User: The target is the bacterial molybdopterin synthase sulfur carrier subunit: MLTSKVRLEFWMADRLGFDQPGPLILEEAVEEGESLRSLLNRLVARFSNFSEALFDPETQSLSSEVSILINNHINLSQGMDTKLQDGDKIVFLPILAGG

The starting minibinder is: MEEEEARREVERLLRRVRRRARSAGDRRGELKLDNILEMIEIFAQFVENMRREYGDDPSVERYIARMRRRFYAMVMRMLRVLERRLAA

Modelled complex:
């Protein structure tokens, strides 16, 4: 069929360079089977502050200061390689990942 | 029991910080508190959805418990930061 769309909610807008009390909300078109990693890489190219806010520069993986919930859950086996579907809601919370 | 204690502590601190923000006329602070409440709802829905999707899987329940501890720690930190700003 046609292009799928997902909703992104970033509950740490200040870390992304936005001076607002609420979350940054984006709606993005995604291709069939596109991974969360692919989408985030495209966003990093568009928004200058996203790389440092979302990724650990040493490991090129998700920052330990961010947790992701997809459709209010997370794919426990795939993480950033999770395939996106039309209507997915992806929520980024400033939850420390370390134990 | 640890979950209930953490939740009660968050509720007490949230009420205290909201009273201070309201008394100070800090509209931006009240908006931040509303956002924290919304994140609490998002997290509650996350837990419900994980349990609905995965049922009684013990590894999922361990993951949920770990995430809940981290979530409440985040909420407490955000509330304490806001409280310190209001006290200055």
């Amino acid at each position: 069929m046609l292009t799928s769309k997902v909703r992104l909610e970033f509950w740490m807008a200040d870390r992304l360079g936005f001076d607002q009390p609420g979350p940054l909300i984006l709606e993005e078109a995604v291709e069939e089977g596109e991974s969360l990693r692919s989408l985030l890489n495209r966003l990093v190219a568009r928004f200058s502050n996203f790389s440092e806010a979302l990724f650990d520069p040493e490991t090129q993986s998700l920052s330990s200061e961010v947790s992701i919930l997809i459709n209010n859950h997370i794919n426990l086996s795939q993480g950033m390689d999770t395939k996106l579907q039309d209507g997915d809601k992806i929520v980024f919370l400033p939850i420390l990942a370390g134990g | 029991m640890e979950e209930e204690e953490a939740r009660r502590e968050v509720e007490r601190l949230l009420r205290r910080v909201r009273r201070r923000a309201r008394s100070a006329g800090d509209r931006r602070g009240e908006l931040k508190l509303d956002n924290i409440l919304e994140m609490i709802e998002i997290f509650a829905q996350f837990v419900e959805n994980m349990r609905r999707e995965y049922g009684d899987d013990p590894s999922v329940e361990r993951y949920i418990a770990r995430m809940r501890r981290r979530f409440y720690a985040m909420v407490m930190r955000m509330l304490r930061v806001l409280e310190r700003r209001l006290a200055a």

Reply: All structures and binding effects discussed here are computed, not measured.

User: The binder's Met50, in helix 2, rests against the target's His73. What does M50P do?

Reply: Predicted affinity is about the same, so the parent sequence stays. Pro50 touches the target's Ile74 instead. Proline usually strains a helix, but the model appears to tolerate it here.

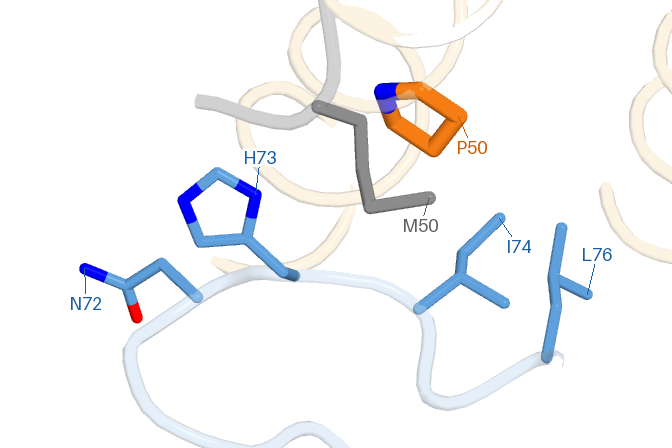
M50P near the target's His73 and Ile74, with the old side chain gray, the new one orange and target residues blue. The close-ups each come from a single predicted structure, whose polar contacts are dashed; the text counts only contacts that most of the models share.

User: What about L31H/I42L/N49Y/E53V? Leu31 touches the target's Pro21, Ile42 meets Trp11, Asn49 hydrogen-bonds to the Asn71 backbone, and Glu53 grazes His73.

Reply: This mutant ranks lower and is dropped. It has no reliable modelled position on the target, so none of the changes can be singled out.

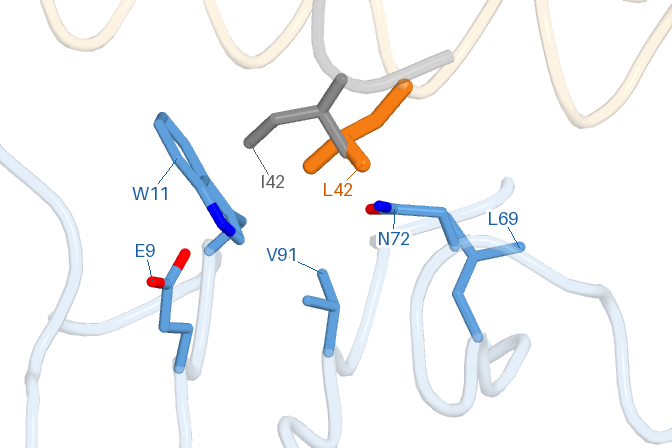
I42L near the target's Trp11, Leu69 and Val91.

User: Phe46, in helix 2, lies against the target's Leu69, Asn72 and His73. How does F46W fare?

Reply: Predicted binding is essentially unchanged, and Phe46 stays. Trp46 keeps only the Leu69 contact, suggesting that a larger ring finds nothing extra to grip.

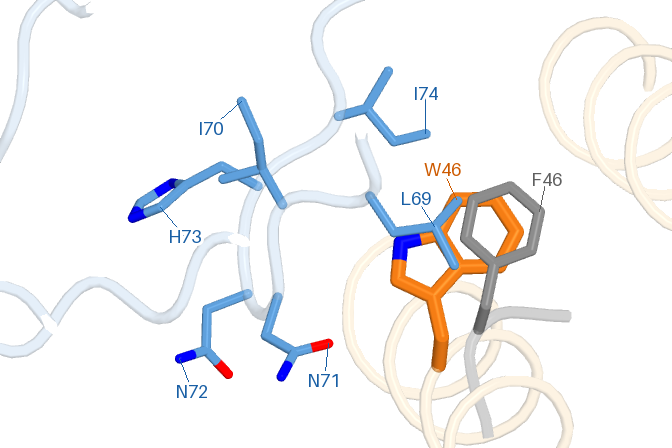
F46W with the target's Leu69, Asn72 and His73.

User: And E38M/I42S/Q45M/F71Q? Glu38 and Ile42 contact the target's Trp11, Gln45 meets Asn72, and Phe71, in helix 3, touches Ile95.

Reply: Predicted affinity is far lower, and the model cannot place the binder with confidence. Serine would cover much less of the Trp11 ring than isoleucine, a possible cause that this mutant does not isolate. The parent sequence stays.

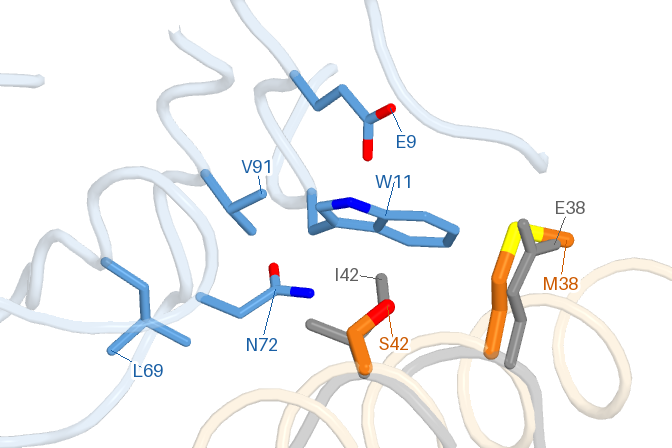
I42S and E38M near the target's Trp11, with the mutant laid onto the earlier pose.

User: What happens with N49L/E53T/M67F/R70P? Asn49 bonds to the target's Asn71 backbone, Glu53 brushes His73, and Met67 brushes Ser67 and Ile95. Arg70 touches Ile95 and bonds to the Ala97 and Gly98 backbone.

Reply: It is predicted to bind more weakly and is set aside. Its pose is uncertain. Leucine and proline cannot form those side-chain hydrogen bonds, and proline may distort helix 3; either could contribute.

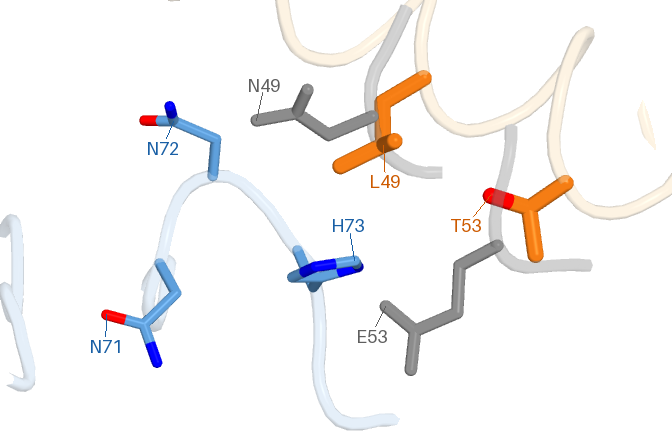
N49L and E53T beside the target's Asn71, Asn72 and His73.

User: How about F46Y, adding a hydroxyl to the ring that meets the target's Leu69, Asn72 and His73?

Reply: It ranks level with the parent sequence, which is retained. Tyr46 contacts Leu69 and Asn71. Like tryptophan, it preserves the nonpolar contact with Leu69, which may matter more than the others.

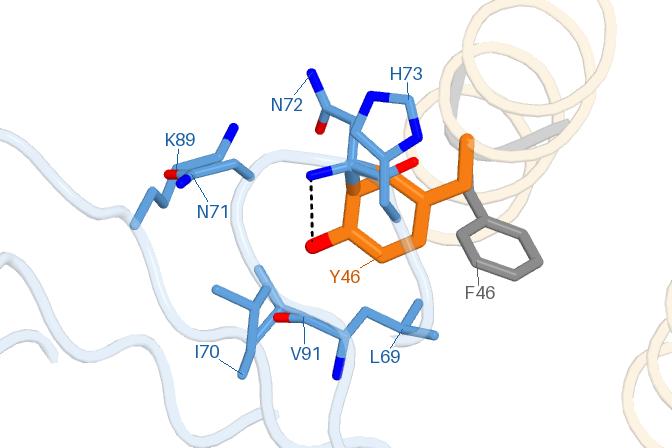
F46Y near the target's Leu69 and Asn71.

User: Met39, in helix 2, sits against the target's Trp11 and Leu93. What does M39K do?

Reply: Predicted binding is weaker, with no dependable pose, so Met39 stays. The likely reason is that lysine brings a charge into a hydrophobic patch, where giving up its surrounding water is costly.

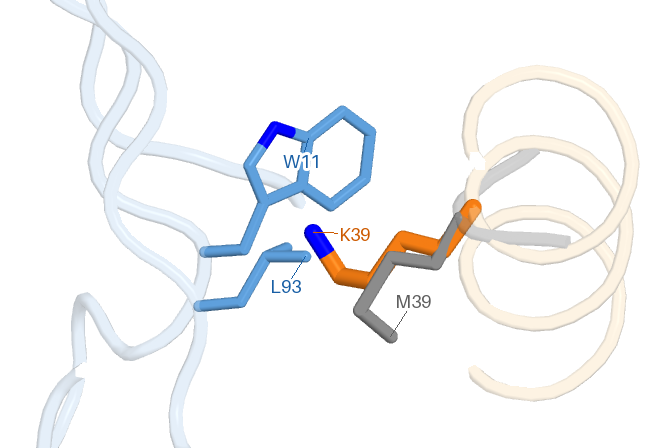
M39K with the target's Trp11 and Leu93, the mutant laid onto the earlier pose.

User: Met74, in helix 3, touches the target's Pro94 and Ile95. What about M74F?

Reply: Predicted affinity holds steady, and the change is not adopted. Phe74 meets the same residues, so one nonpolar side chain seems to stand in for the other.

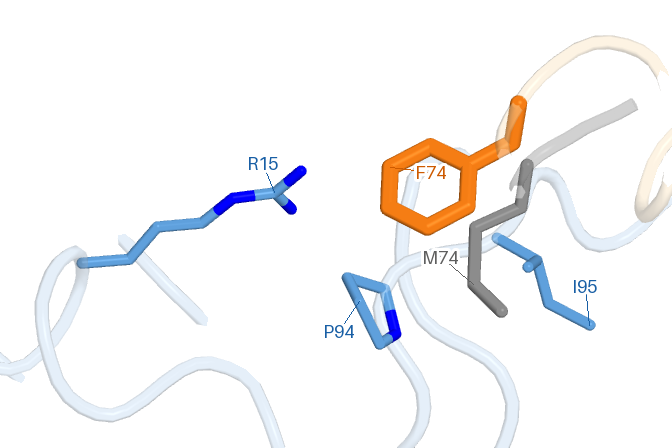
M74F beside the target's Pro94 and Ile95.

User: And E38F/Q45L/F46I/R70E? Glu38 meets the target's Trp11, Gln45 meets Asn72, and Phe46 meets Leu69, Asn72 and His73. Arg70 contacts Ile95 and the Ala97 and Gly98 backbone.

Reply: The mutant ranks lower and is discarded, with no trustworthy pose to inspect. Glutamate cannot donate hydrogen bonds to backbone carbonyls as arginine can, though the other changes may share the blame.

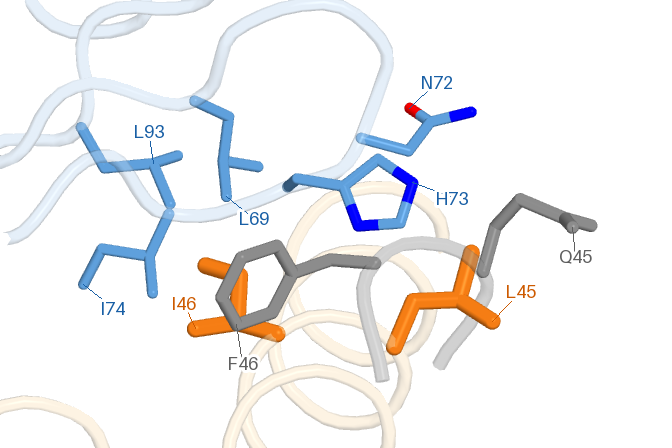
F46I and Q45L near the target's Leu69, Asn72 and His73.

User: Tyr63, in helix 3, leans on the target's Ile74 and Leu76. How does Y63N do?

Reply: Predicted affinity is lower and the binder's placement becomes uncertain, so Tyr63 stays. Asparagine is probably too short and polar to cover those hydrophobic side chains.

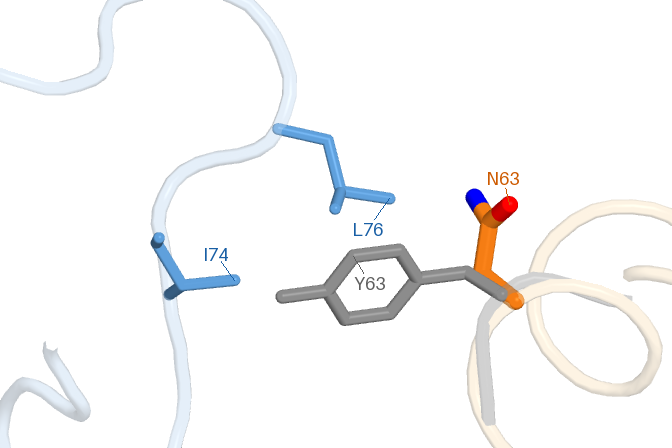
Y63N with the target's Ile74 and Leu76, the mutant laid onto the earlier pose.

User: What about F46M, replacing the ring that meets the target's Leu69, Asn72 and His73?

Reply: This mutant is predicted to bind more tightly and becomes the parent sequence. Met46 keeps the Leu69 contact, and the binder's Met50 now reaches the target's Ile74. A flexible nonpolar chain may let helix 2 settle more comfortably than any of the rings does.

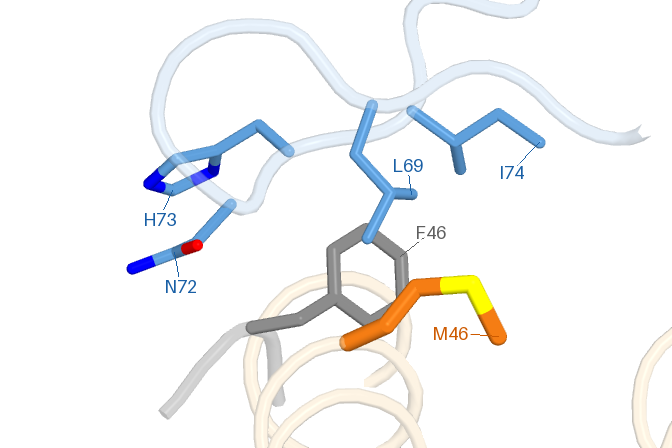
F46M with the target's Leu69, Asn72, His73 and Ile74.

User: Arg28, in helix 2, forms a salt bridge with the target's Asp19 and touches Pro21. What does R28W do?

Reply: Predicted binding is stronger, and the change is carried forward. Trp28 lies against the target's Gln20 and Pro21. The salt bridge goes, as does a hydrogen bond from the binder's Asn35 to the Pro21 backbone. A broad ring against this loop seems to outweigh both, perhaps because water competes for such polar contacts.

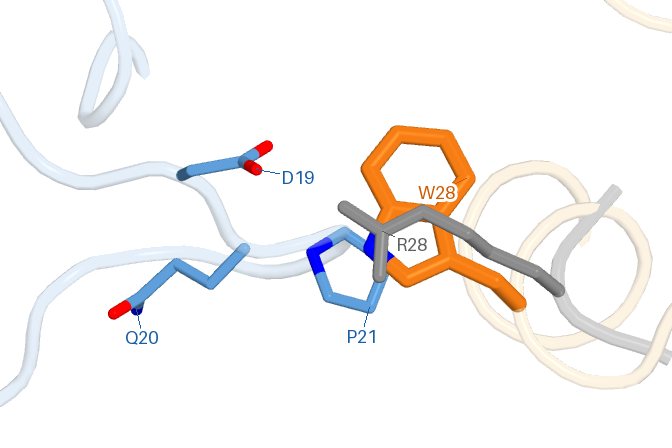
R28W beside the target's Asp19, Gln20 and Pro21.

User: How does F43I/Y63F/R66L/R70I fare? Phe43 touches the target's Ile95, Tyr63 touches Leu76, and Arg66 skims Gly99. Arg70 now meets Leu96 and bonds to the Gly98 and Gly99 backbone.

Reply: It ranks lower, so the parent sequence stands. Ile43 meets the target's Leu93, Phe63 only grazes Leu76, and Leu66 and Ile70 make no lasting contact. Losing hold of the target's C-terminal tail is a plausible cause, though not an isolated one.

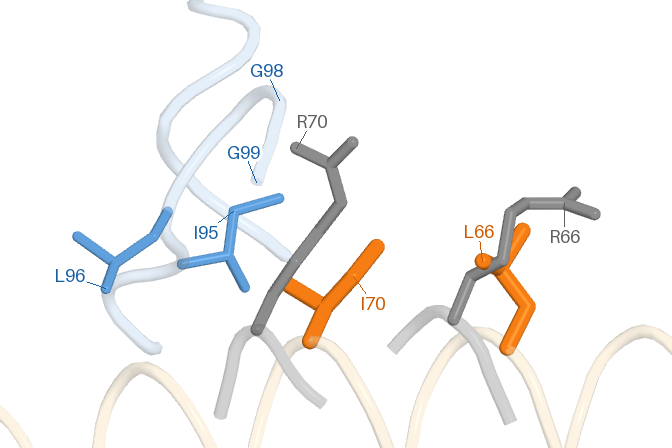
R70I and R66L near the target's Leu96, Gly98 and Gly99.

User: And L31Q/K32P/E38R/M50D? Leu31 and Lys32 flank the target's Pro21, Glu38 meets Trp11, and Met50 meets Ile74.

Reply: Predicted affinity is lower, and these changes are dropped. Pro32 still touches Pro21, but Gln31 loses contact and Asp50 hardly reaches Ile74. Arg38 pairs with the target's Glu9 but sits close to the like-charged Arg7.

Elsewhere, the binder's Met39 trades Leu93 for Pro23, Phe71 and Met74 reach Trp11, and Trp28 and Asn35 lose Gln20 and Gly22, respectively. This suggests that the binder shifts into a poorer fit.

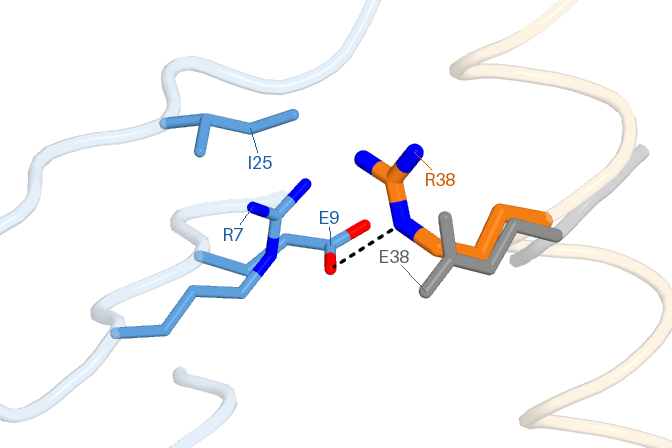
E38R near the target's Arg7 and Glu9, with the old binder laid onto the new pose.

User: Phe71 rests on the target's Ile95. What happens with F71H?

Reply: The mutant ranks higher and becomes the parent sequence. His71 only brushes Ile95, and the binder's Phe43 loses that contact. However, Met50 and Tyr54 now reach the target's Leu76, and Arg70 bonds to the Ser64 backbone. The benefit appears indirect, with the smaller ring perhaps letting the helices reseat.

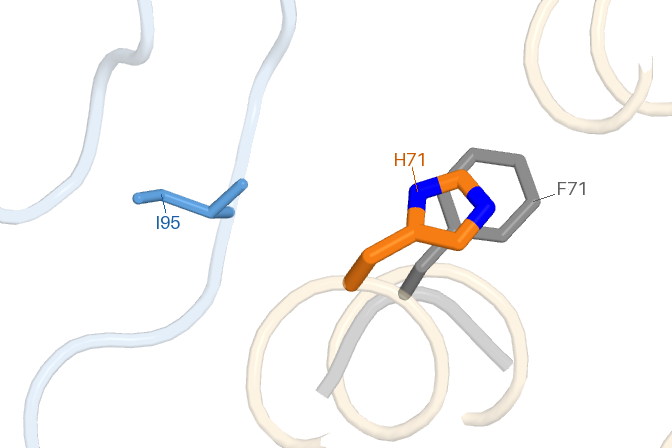
F71H beside the target's Ile95.

User: Met74 now contacts the target's Pro94, Ile95 and Leu96. What about M74Y?

Reply: It is predicted to bind more weakly, so Met74 stays. Tyr74 keeps those contacts and the binder's Phe43 gains Leu93, but Arg70 loses its hydrogen bonds to the target's Ser64 and Leu96 backbone. Since phenylalanine is tolerated in an earlier parent sequence, the cause may be the hydroxyl or the altered surroundings, rather than the ring alone.

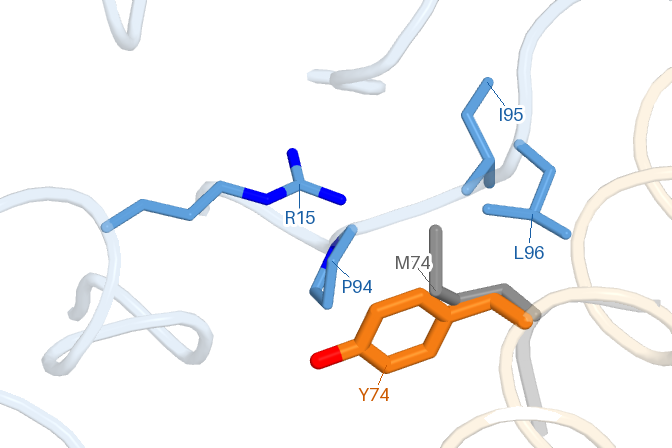
M74Y with the target's Pro94, Ile95 and Leu96.

User: Glu9, in the binder's helix 1, makes no stable contact with the target. What does E9R do?

Reply: Predicted binding is about the same, and the parent sequence is kept. Arg9 is also clear of the target, which probably explains why reversing the charge matters little.

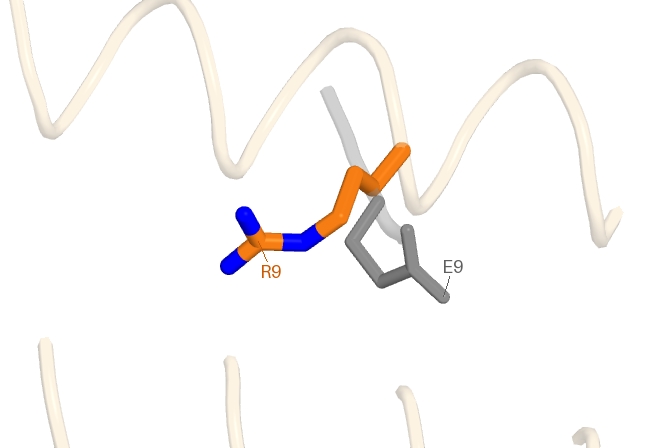
E9R, with no target residue close enough to draw.

User: How about E30A/L31A/E53D/M67E? Glu30 has no steady partner on the target, Leu31 touches Pro21, Glu53 rests on and hydrogen-bonds to His73, and Met67 meets Ile95.

Reply: Predicted affinity is higher, and all these changes enter the parent sequence. Ala30 stays off the target, Ala31 still touches Pro21, Asp53 keeps the His73 hydrogen bond, and Glu67 only skims Ile95. These contacts do not explain the gain, and no single change can be credited.

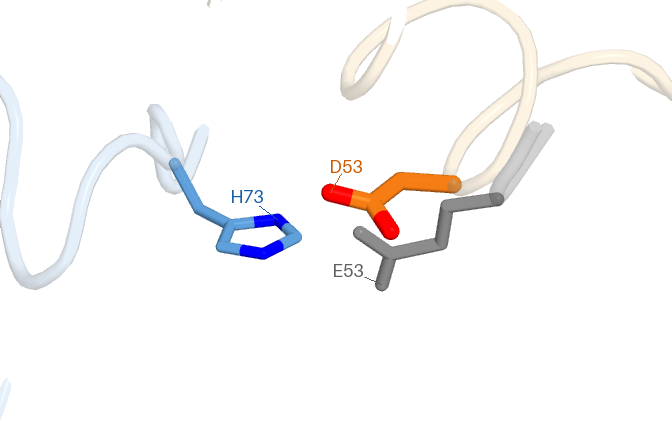
E53D beside the target's His73.

User: Arg27, in helix 2, has no lasting contact with the target. And R27E?

Reply: It ranks about the same and is not adopted. Glu27 does not engage the target either, so this charge seems unimportant to the interface.

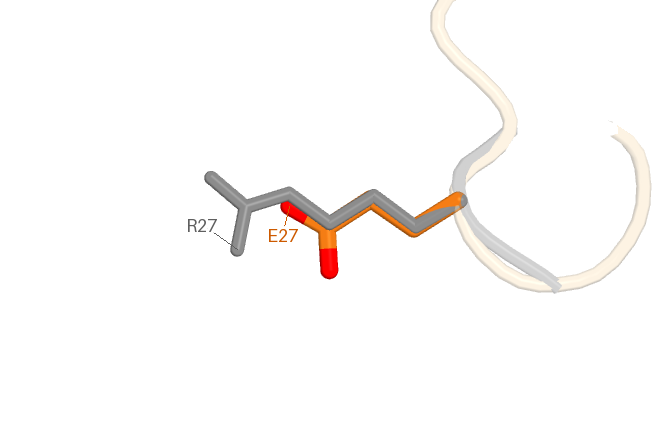
R27E, with no target residue near enough to show.

User: Which design is best overall?

Reply: The one carrying R28W/E30A/L31A/F46M/E53D/M67E/F71H. It ranks far higher than the start, and its interface is predicted with confidence.

Its sequence is: MEEEEARREVERLLRRVRRRARSAGDRWGAAKLDNILEMIEIFAQMVENMRRDYGDDPSVERYIARERRRHYAMVMRMLRVLERRLAA

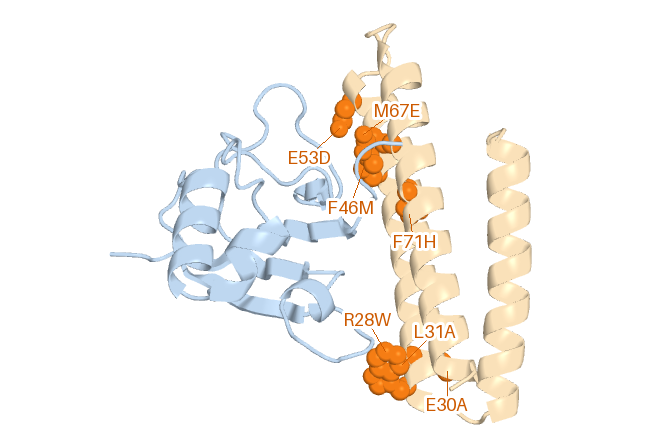
The final complex, with the target pale blue, the binder pale orange and side chains that differ from the start as orange spheres.

User: What does this target want from a binder?

Reply: The predictions favor nonpolar cover for its hydrophobic patches. On helix 2, that means Met39 and Ile42 against the target's Trp11 and Leu93, flexible Met46 against Leu69 and Ile74, and aromatic Trp28 on Gln20 and Pro21, where alanine suffices at neighboring position 31. The binder's Met50, Tyr54 and Tyr63 gather around the target's Leu76, while Met74 covers Pro94, Ile95 and Leu96. At binder position 71, histidine is preferred to phenylalanine.

Polar side chains secure the target's loops in the model: Asn49 bonds to the Asn72 backbone, Asp53 to His73, Tyr54 to the Ile74 and Leu76 backbone, and Arg70 to the Ser64 and Leu96 backbone.

The predictions argue against lysine at binder position 39, asparagine at 63 and tyrosine at 74, and show no gain from larger rings at 46 or charge reversals at 9 and 27. Every mutant replacing Glu38, Ile42, Asn49 or Arg70 ranks lower, so keeping them is favored, though that evidence comes only from combined changes.